Interviewer: The surface this binder covers is a mostly helical face of an ImpA domain-containing protein from Enterobacterales. The design is a 76-residue minibinder.

The target sequence, possibly a single domain, is MISNIERTLKTGGDPRHFAEFSYLRDEIGKLHHPARPDVDWVRVEQLCLELFRQNGVELQTTVDFTLARTHIAGLAGLCEGLELLAGLISHQWSTLWPPQTHARVELLAWLSDRLQQVWRTMTLCYGDLALVYRAEQTLE

The starting binder is MSKDDRDMLEALNAAYEIYANAKFGPLVPLMSPEDIKRAFSRDYRALLRRAGLNLSEEEVERNVDALFAKFMRVNS

Predicted complex (target, then binder):
């Protein structure tokens, strides 16, 4: 499914005028909230897909989508998000939003840090070897 | 290497950390670090080729060593 999204959706621009982007920021903002409210990862996923449809694919929303898919579907969800990220970086780097290169790198570093926390709490018993082979093929 | 190429490399290295943790992290208790690093290096070099980046062999080796050291700290 993620490869099909990449092939059928155009590069998106600045998503900040979409209401869905504000709602997305509100949900993701819960990760930094002192009360530690639960993030509705299914809602995050749905908001990201709507932004991809309305605006196109851009890096901030793709990072949020990858994190949501990982929380929903574990390693398989992570592979889906990484496929999309690799495609954006490899094929669309010069035209990505956000336009500032340091902002792009900071988004990826943030994702890596969040996924390390998820990784430490995840059980690796989901047929991990088969999923590792799938992730390898995604980047080939 | 241009400034744009350096920035792209930095982003690719960050994305590679995510990829490598997913692909190789589960293998750490199952395979020797030597074998993991060989596959790790192969995949990193493929990513650089896909992106059209032409790093010297010395630079590639430095990047692999740094990325793999961090990978082992995270996954050990």
């Amino acid at each position: 499914m993620i490869s099909n999204i990449e092939r059928t959706l155009k590069t998106g621009g600045d998503p900040r005028h979409f209401a869905e982007f504000s709602y997305l920021r509100d949900e993701i903002g819960k990760l930094h909230h002192p009360a530690r409210p639960d993030v509705d990862w299914v809602r995050v996923e749905q908001l990201c897909l709507e932004l991809f449809r309305q605006n196109g694919v851009e890096l901030q929303t793709t990072v949020d989508f990858t994190l949501a898919r990982t929380h929903i579907a574990g390693l398989a969800g992570l592979c889906e998000g990484l496929e999309l990220l690799a495609g954006l970086i490899s094929h669309q780097w010069s035209t990505l939003w956000p336009p500032q290169t340091h902002a792009r790198v900071e988004l990826l570093a943030w994702l890596s840090d969040r996924l390390q926390q998820v990784w430490r709490t995840m059980t690796l018993c989901y047929g991990d070897l088969a999923l590792v082979y799938r992730a390898e093929q995604t980047l080939e | 290497m241009s400034k744009d190429d350096r920035d792209m490399l930095e982003a690719l290295n960050a994305a590679y950390e995510i990829y490598a943790n997913a692909k190789f992290g589960p293998l750490v208790p199952l395979m020797s670090p030597e074998d993991i690093k060989r596959a790790f290096s192969r995949d990193y070099r493929a990513l650089l080729r896909r992106a059209g980046l032409n790093l010297s062999e010395e630079e590639v080796e430095r990047n692999v060593d740094a990325l793999f050291a961090k990978f082992m700290r995270v996954n050990s």

How should we read the comparisons?

Designer: Every structure and binding effect here is predicted, not measured. Each variant is compared with the reference, the best design so far. At first that is the starting binder, which has no reliable placement on the target.

Interviewer: What does Met8Tyr, in the binder's first helix, do?

Designer: It is expected to reduce affinity. Neither the flexible methionine nor the bulkier, aromatic tyrosine gives a dependable bound structure, so contacts cannot explain the difference. Met8 stays.

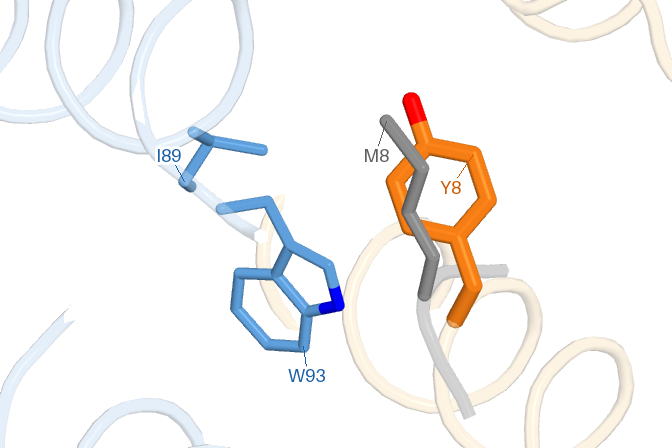
Met8Tyr is shown with target Ile89 and Trp93, with the old side chain gray, the new one orange and target residues blue. Only one of the repeated predictions is pictured each time, with dashes for its possible hydrogen bonds; the discussion ignores those that don't recur across predictions.

Interviewer: And Ala11Val, about a turn along that helix?

Designer: This substitution is expected to enhance affinity, and the variant becomes the reference. The binder now takes up a defined position, with Val11 against target Ile89 and Trp93. Valine's extra methyl groups plausibly fill space beside these hydrophobic side chains that alanine leaves empty.

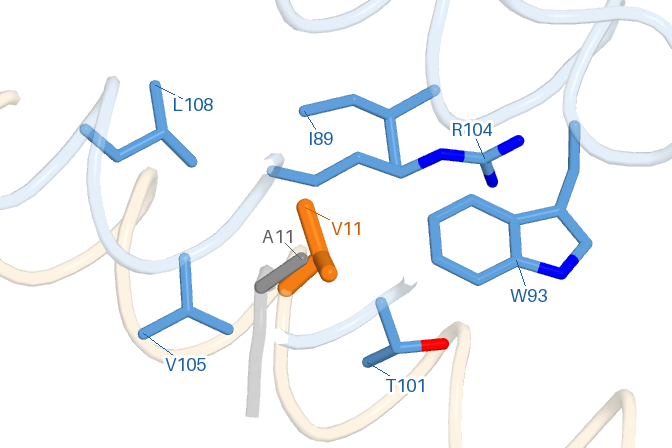
Ala11Val is shown with target Ile89, Trp93, Arg104 and Leu108.

Interviewer: How does Ala39Leu fare in the binder's second helix?

Designer: Affinity is expected to stay about the same. Alanine rests on target Tyr133, whereas leucine meets target Gln137. Trading an aromatic neighbor for a polar one may offer the larger hydrophobic side chain little, and Ala39 is kept.

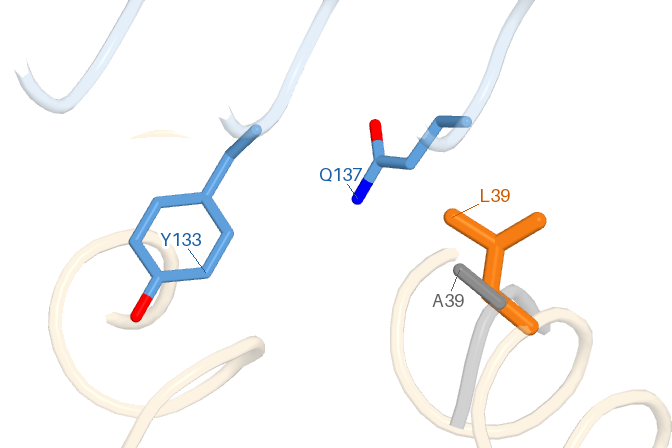
Ala39Leu appears beside target Tyr133 and Gln137.

Interviewer: What about Leu47Pro, also in the second helix?

Designer: It is expected to neither help nor hurt, and is not adopted. Leucine grazes target Ala86, and proline grazes target Ser90. Elsewhere, binder Tyr19 loses its packing with target Leu82, and binder Arg50 its salt bridge to target Glu83. Proline also tends to disrupt helices, so the contacts leave this tolerance unexplained.

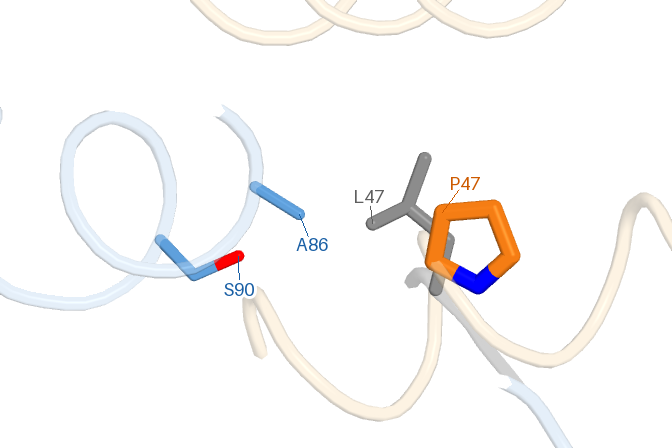
Leu47Pro is drawn with target Ala86 and Ser90.

Interviewer: Back in the first helix, what happens with Asp7Ile?

Designer: The variant is expected to be a far weaker binder. Asp7 lies against target Trp93 and Thr101 and forms a hydrogen bond to that threonine. With isoleucine, the binder can no longer be placed reliably. An isoleucine side chain cannot hydrogen-bond, which suggests that the polar contact helps locate the helix. Asp7 stays.

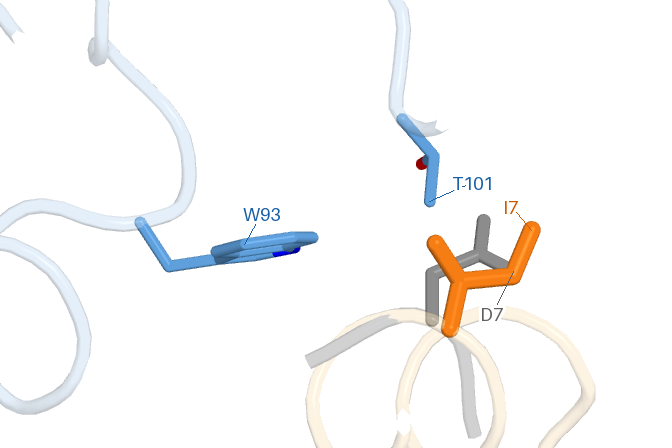
Asp7Ile is laid onto the reference's pose, beside target Trp93 and Thr101.

Interviewer: And Leu30Val, at the far end of that helix?

Designer: Little change in affinity is expected, so leucine remains. Leu30 leans on target Tyr126, while the shorter valine finds no lasting partner. That contact seems to contribute little.

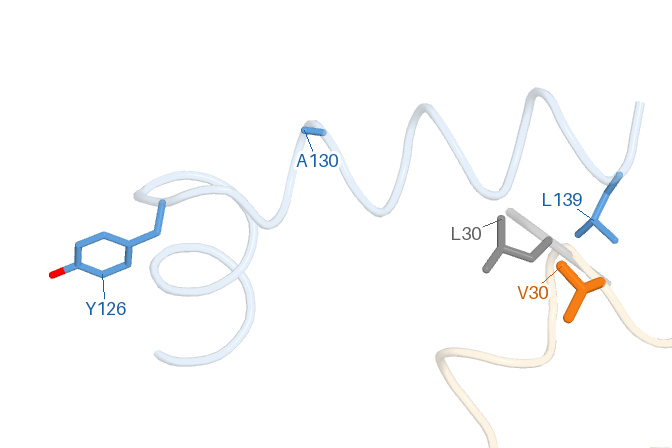
Leu30Val is shown with target Tyr126, Ala130 and Leu139.

Interviewer: What does Val11Leu do in the first helix?

Designer: It is expected to hurt. Valine fits against target Ile89 and Trp93, but with leucine the bound position becomes uncertain. Since alanine also ranks below valine, the site seems to favor an intermediate size or valine's branching near the backbone. Val11 is retained.

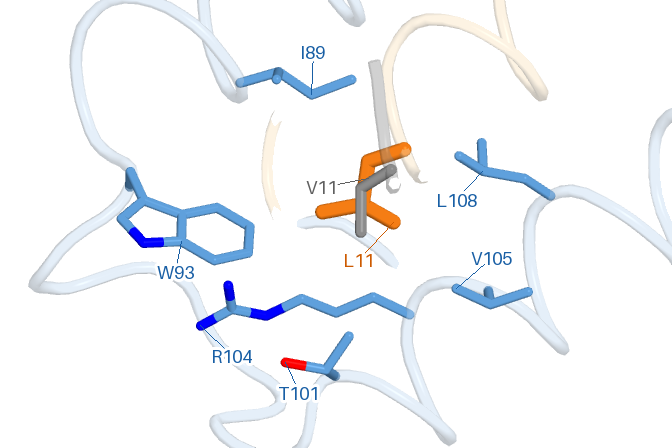
Val11Leu appears with target Ile89, Trp93, Arg104 and Leu108.

Interviewer: What about Ala15Leu, in the middle of the same helix?

Designer: That is expected to enhance affinity greatly. Alanine only brushes target Ile89 and Leu108, whereas leucine settles against target Leu85, Ala86 and Ile89. The longer side chain probably buries a nonpolar patch that alanine hardly reaches. The new reference carries both Val11 and Leu15.

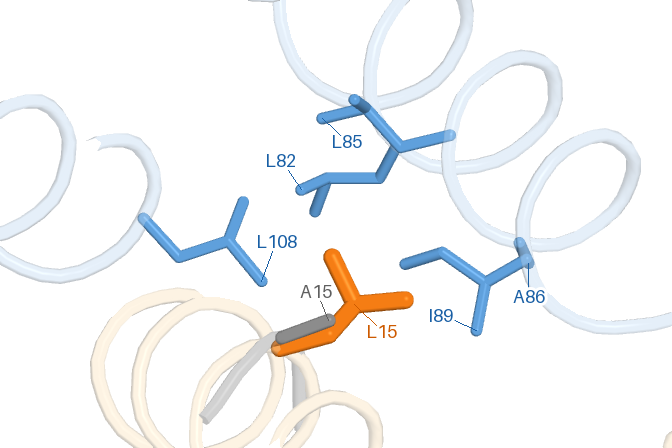
Ala15Leu is drawn among target Leu82, Leu85, Ala86, Ile89 and Leu108.

Interviewer: How does Leu30Val fare on this reference?

Designer: Again, affinity is expected to be about unchanged. This time leucine has no persistent contact and valine is the one against target Tyr126. The contact switches without moving the outcome, which argues that it is dispensable. Leu30 stays.

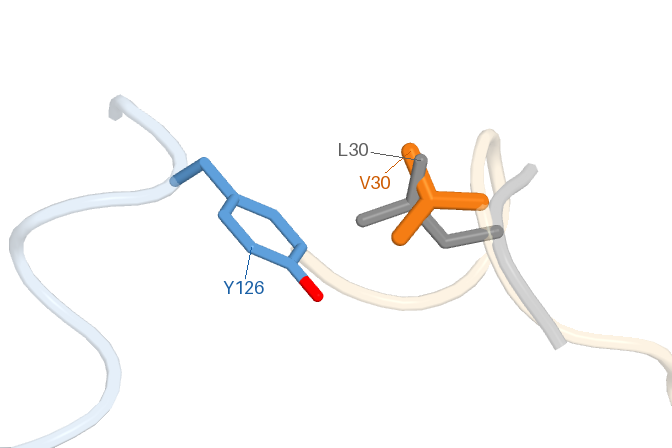
Leu30Val is shown beside target Tyr126.

Interviewer: And Arg42Gln, in the second helix?

Designer: The variant is expected to bind about as well as the reference. Neither side chain holds on to the target in this comparison, so removing the positive charge apparently costs little. Arginine is kept.

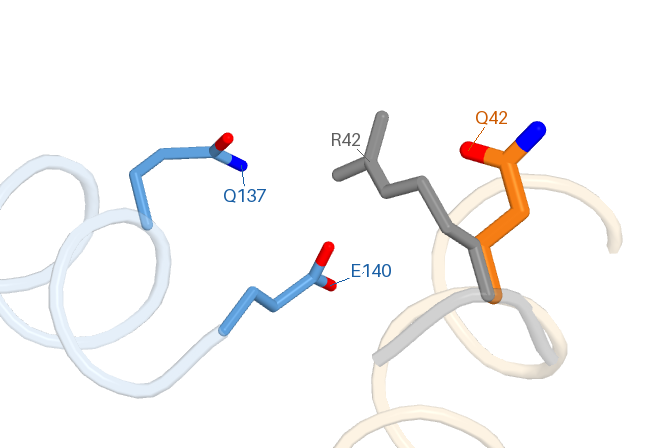
Arg42Gln appears with target Gln137 and Glu140.

Interviewer: What does Met31Glu do, in the loop after the first helix?

Designer: It is expected to help, and Glu31 joins Val11 and Leu15 in the reference. Neither methionine nor glutamate engages the target steadily, so contacts do not account for the gain. A charged side chain may suit a loop facing water better, but that is conjecture.

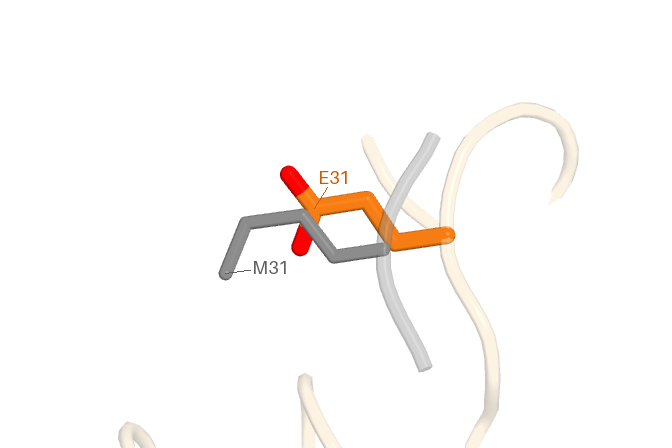
Met31Glu is shown with no target residue near enough to draw.

Interviewer: What about Leu47Ala in the second helix?

Designer: No real shift in affinity is expected. Leucine's glancing contact with target Leu139 disappears, and binder Met8 replaces binder Leu12 against target Ile89. With both alanine and proline tolerated, position 47 looks peripheral. The reference is unchanged.

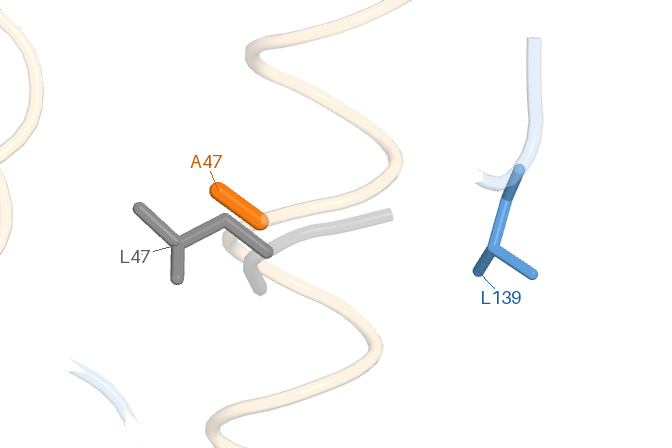
Leu47Ala is drawn with target Leu139.

Interviewer: And Leu30Ile, at the end of the first helix?

Designer: It is expected to make little difference, and is not carried forward. Leucine skims target Tyr126, while isoleucine has no stable contact. Binder Lys23 also loses its packing with target Val132, and binder Asp43 no longer sits near the similarly charged target Glu136. The lost packing and relieved repulsion might offset each other.

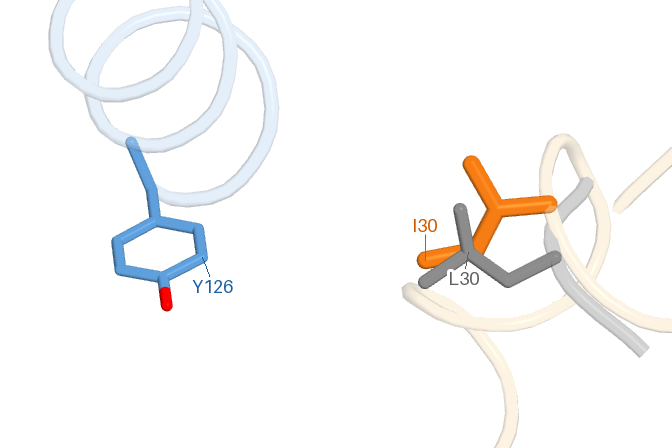
Leu30Ile appears beside target Tyr126.

Interviewer: How does Ile18Gln fare, nearer that helix's middle?

Designer: It is expected to reduce affinity sharply. Isoleucine nestles against target Leu82, Leu111 and Ser112. Glutamine keeps Ser112 and reaches target Leu115, but leaves the other leucines. Binder Glu10 and Val11 also lose contact with target Val105 and Arg104, respectively, although binder Met8 gains target Ile89 and binder Asp43 is no longer close to target Glu136. A polar amide is probably a poor match for this leucine-rich patch, and Ile18 stays.

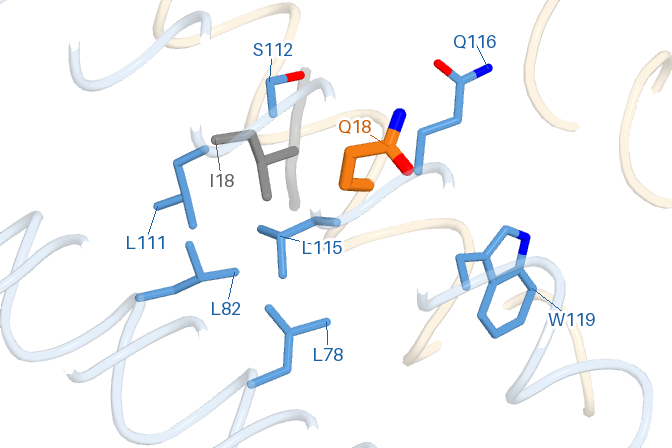
Ile18Gln is shown among target Leu82, Leu111, Ser112 and Leu115.

Interviewer: What happens with Leu15Ile, a turn earlier?

Designer: A much weaker binder is expected, so Leu15 is kept. Both isomers touch target Leu85 and Ile89, but isoleucine exchanges target Ala86 for Leu108, and binder Val11 loses target Arg104. With size and hydrophobicity so alike, shape is the likely cause: alanine seems too short here, and isoleucine seems to branch too near the backbone.

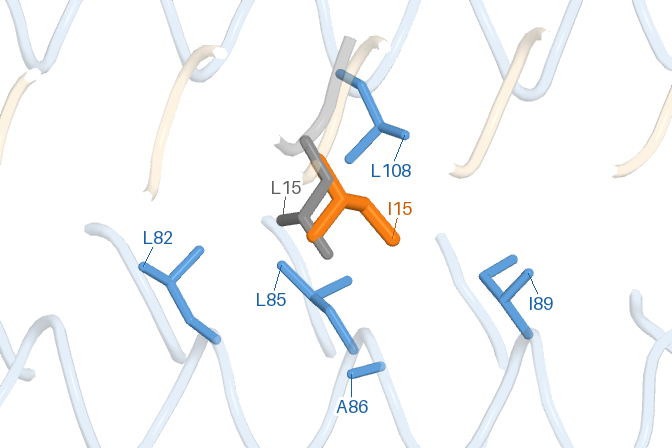
Leu15Ile is drawn with target Leu82, Leu85, Ala86, Ile89 and Leu108.

Interviewer: And Ala46Tyr, in the second helix?

Designer: This is expected to leave affinity roughly where it is. Alanine sits against target Glu140, whereas tyrosine makes no consistent contact. The ring apparently finds nothing useful to cover, and Ala46 remains.

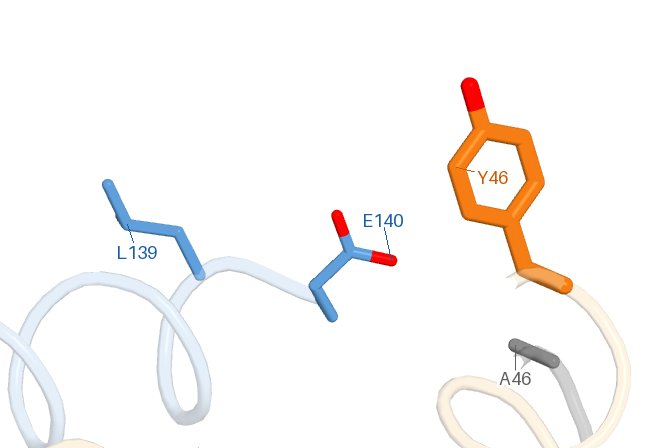
Ala46Tyr appears with target Leu139 and Glu140.

Interviewer: What about Leu27Trp, late in the first helix?

Designer: The variant is expected to be neither stronger nor weaker to any clear degree, so Leu27 stays. Leucine has no regular target partner, while tryptophan reaches target Tyr126. As at position 30, touching this loop residue seems to bring little.

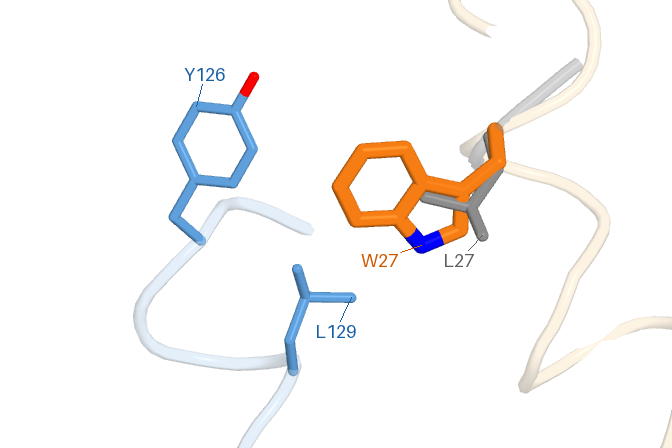
Leu27Trp is shown with target Tyr126 and Leu129.

Interviewer: Which design comes out best overall?

Designer: The one combining Ala11Val, Ala15Leu and Met31Glu. It is expected to be a far stronger binder than the starting design, and its interface is predicted with confidence.

Its sequence is MSKDDRDMLEVLNALYEIYANAKFGPLVPLESPEDIKRAFSRDYRALLRRAGLNLSEEEVERNVDALFAKFMRVNS

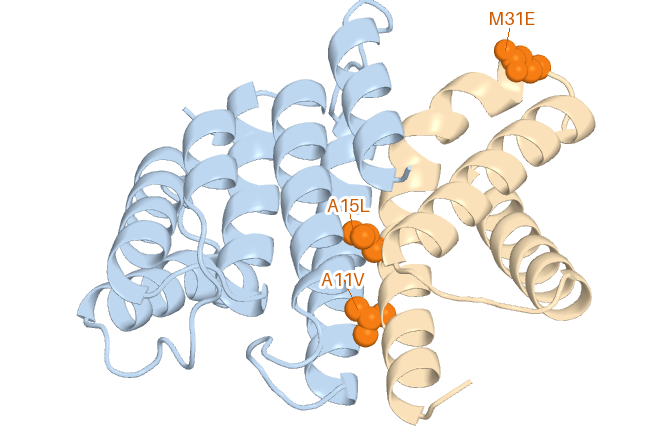
The whole final complex shows the target in pale blue and the binder in pale orange, with side chains that differ from the start as orange spheres.

Interviewer: So what does this target want from a binder?

Designer: The predictions favor a helix that lays closely fitted hydrophobic side chains along the target's nonpolar face. Binder position 11 prefers a compact valine against target Ile89, Trp93 and Arg104. Position 15 prefers leucine's reach and shape against target Leu85, Ala86 and Ile89. Position 18 prefers nonpolar isoleucine beside target Leu82 and Leu111. At one end of this stripe, binder Asp7 supplies a hydrogen bond to target Thr101. Glutamate is also favored at loop position 31, for unclear reasons.

Around that core, the final model has binder Tyr19 against target Leu82 and Leu139, and salt bridges from binder Lys23 and Arg42 to target Glu136. Their worth is less certain: Tyr19 and Lys23 are never substituted, and Arg42 is replaceable in an earlier reference that lacks its bridge. The substitutions at binder positions 27, 30, 39, 46 and 47 hardly alter predicted affinity.

The predictions argue against tyrosine at binder position 8, at least in the starting design, and against making position 7 hydrophobic or position 18 polar. They also warn against treating hydrophobic residues as interchangeable: leucine is expected to hurt at 11 yet help at 15, where even its isomer, isoleucine, is expected to reduce affinity greatly.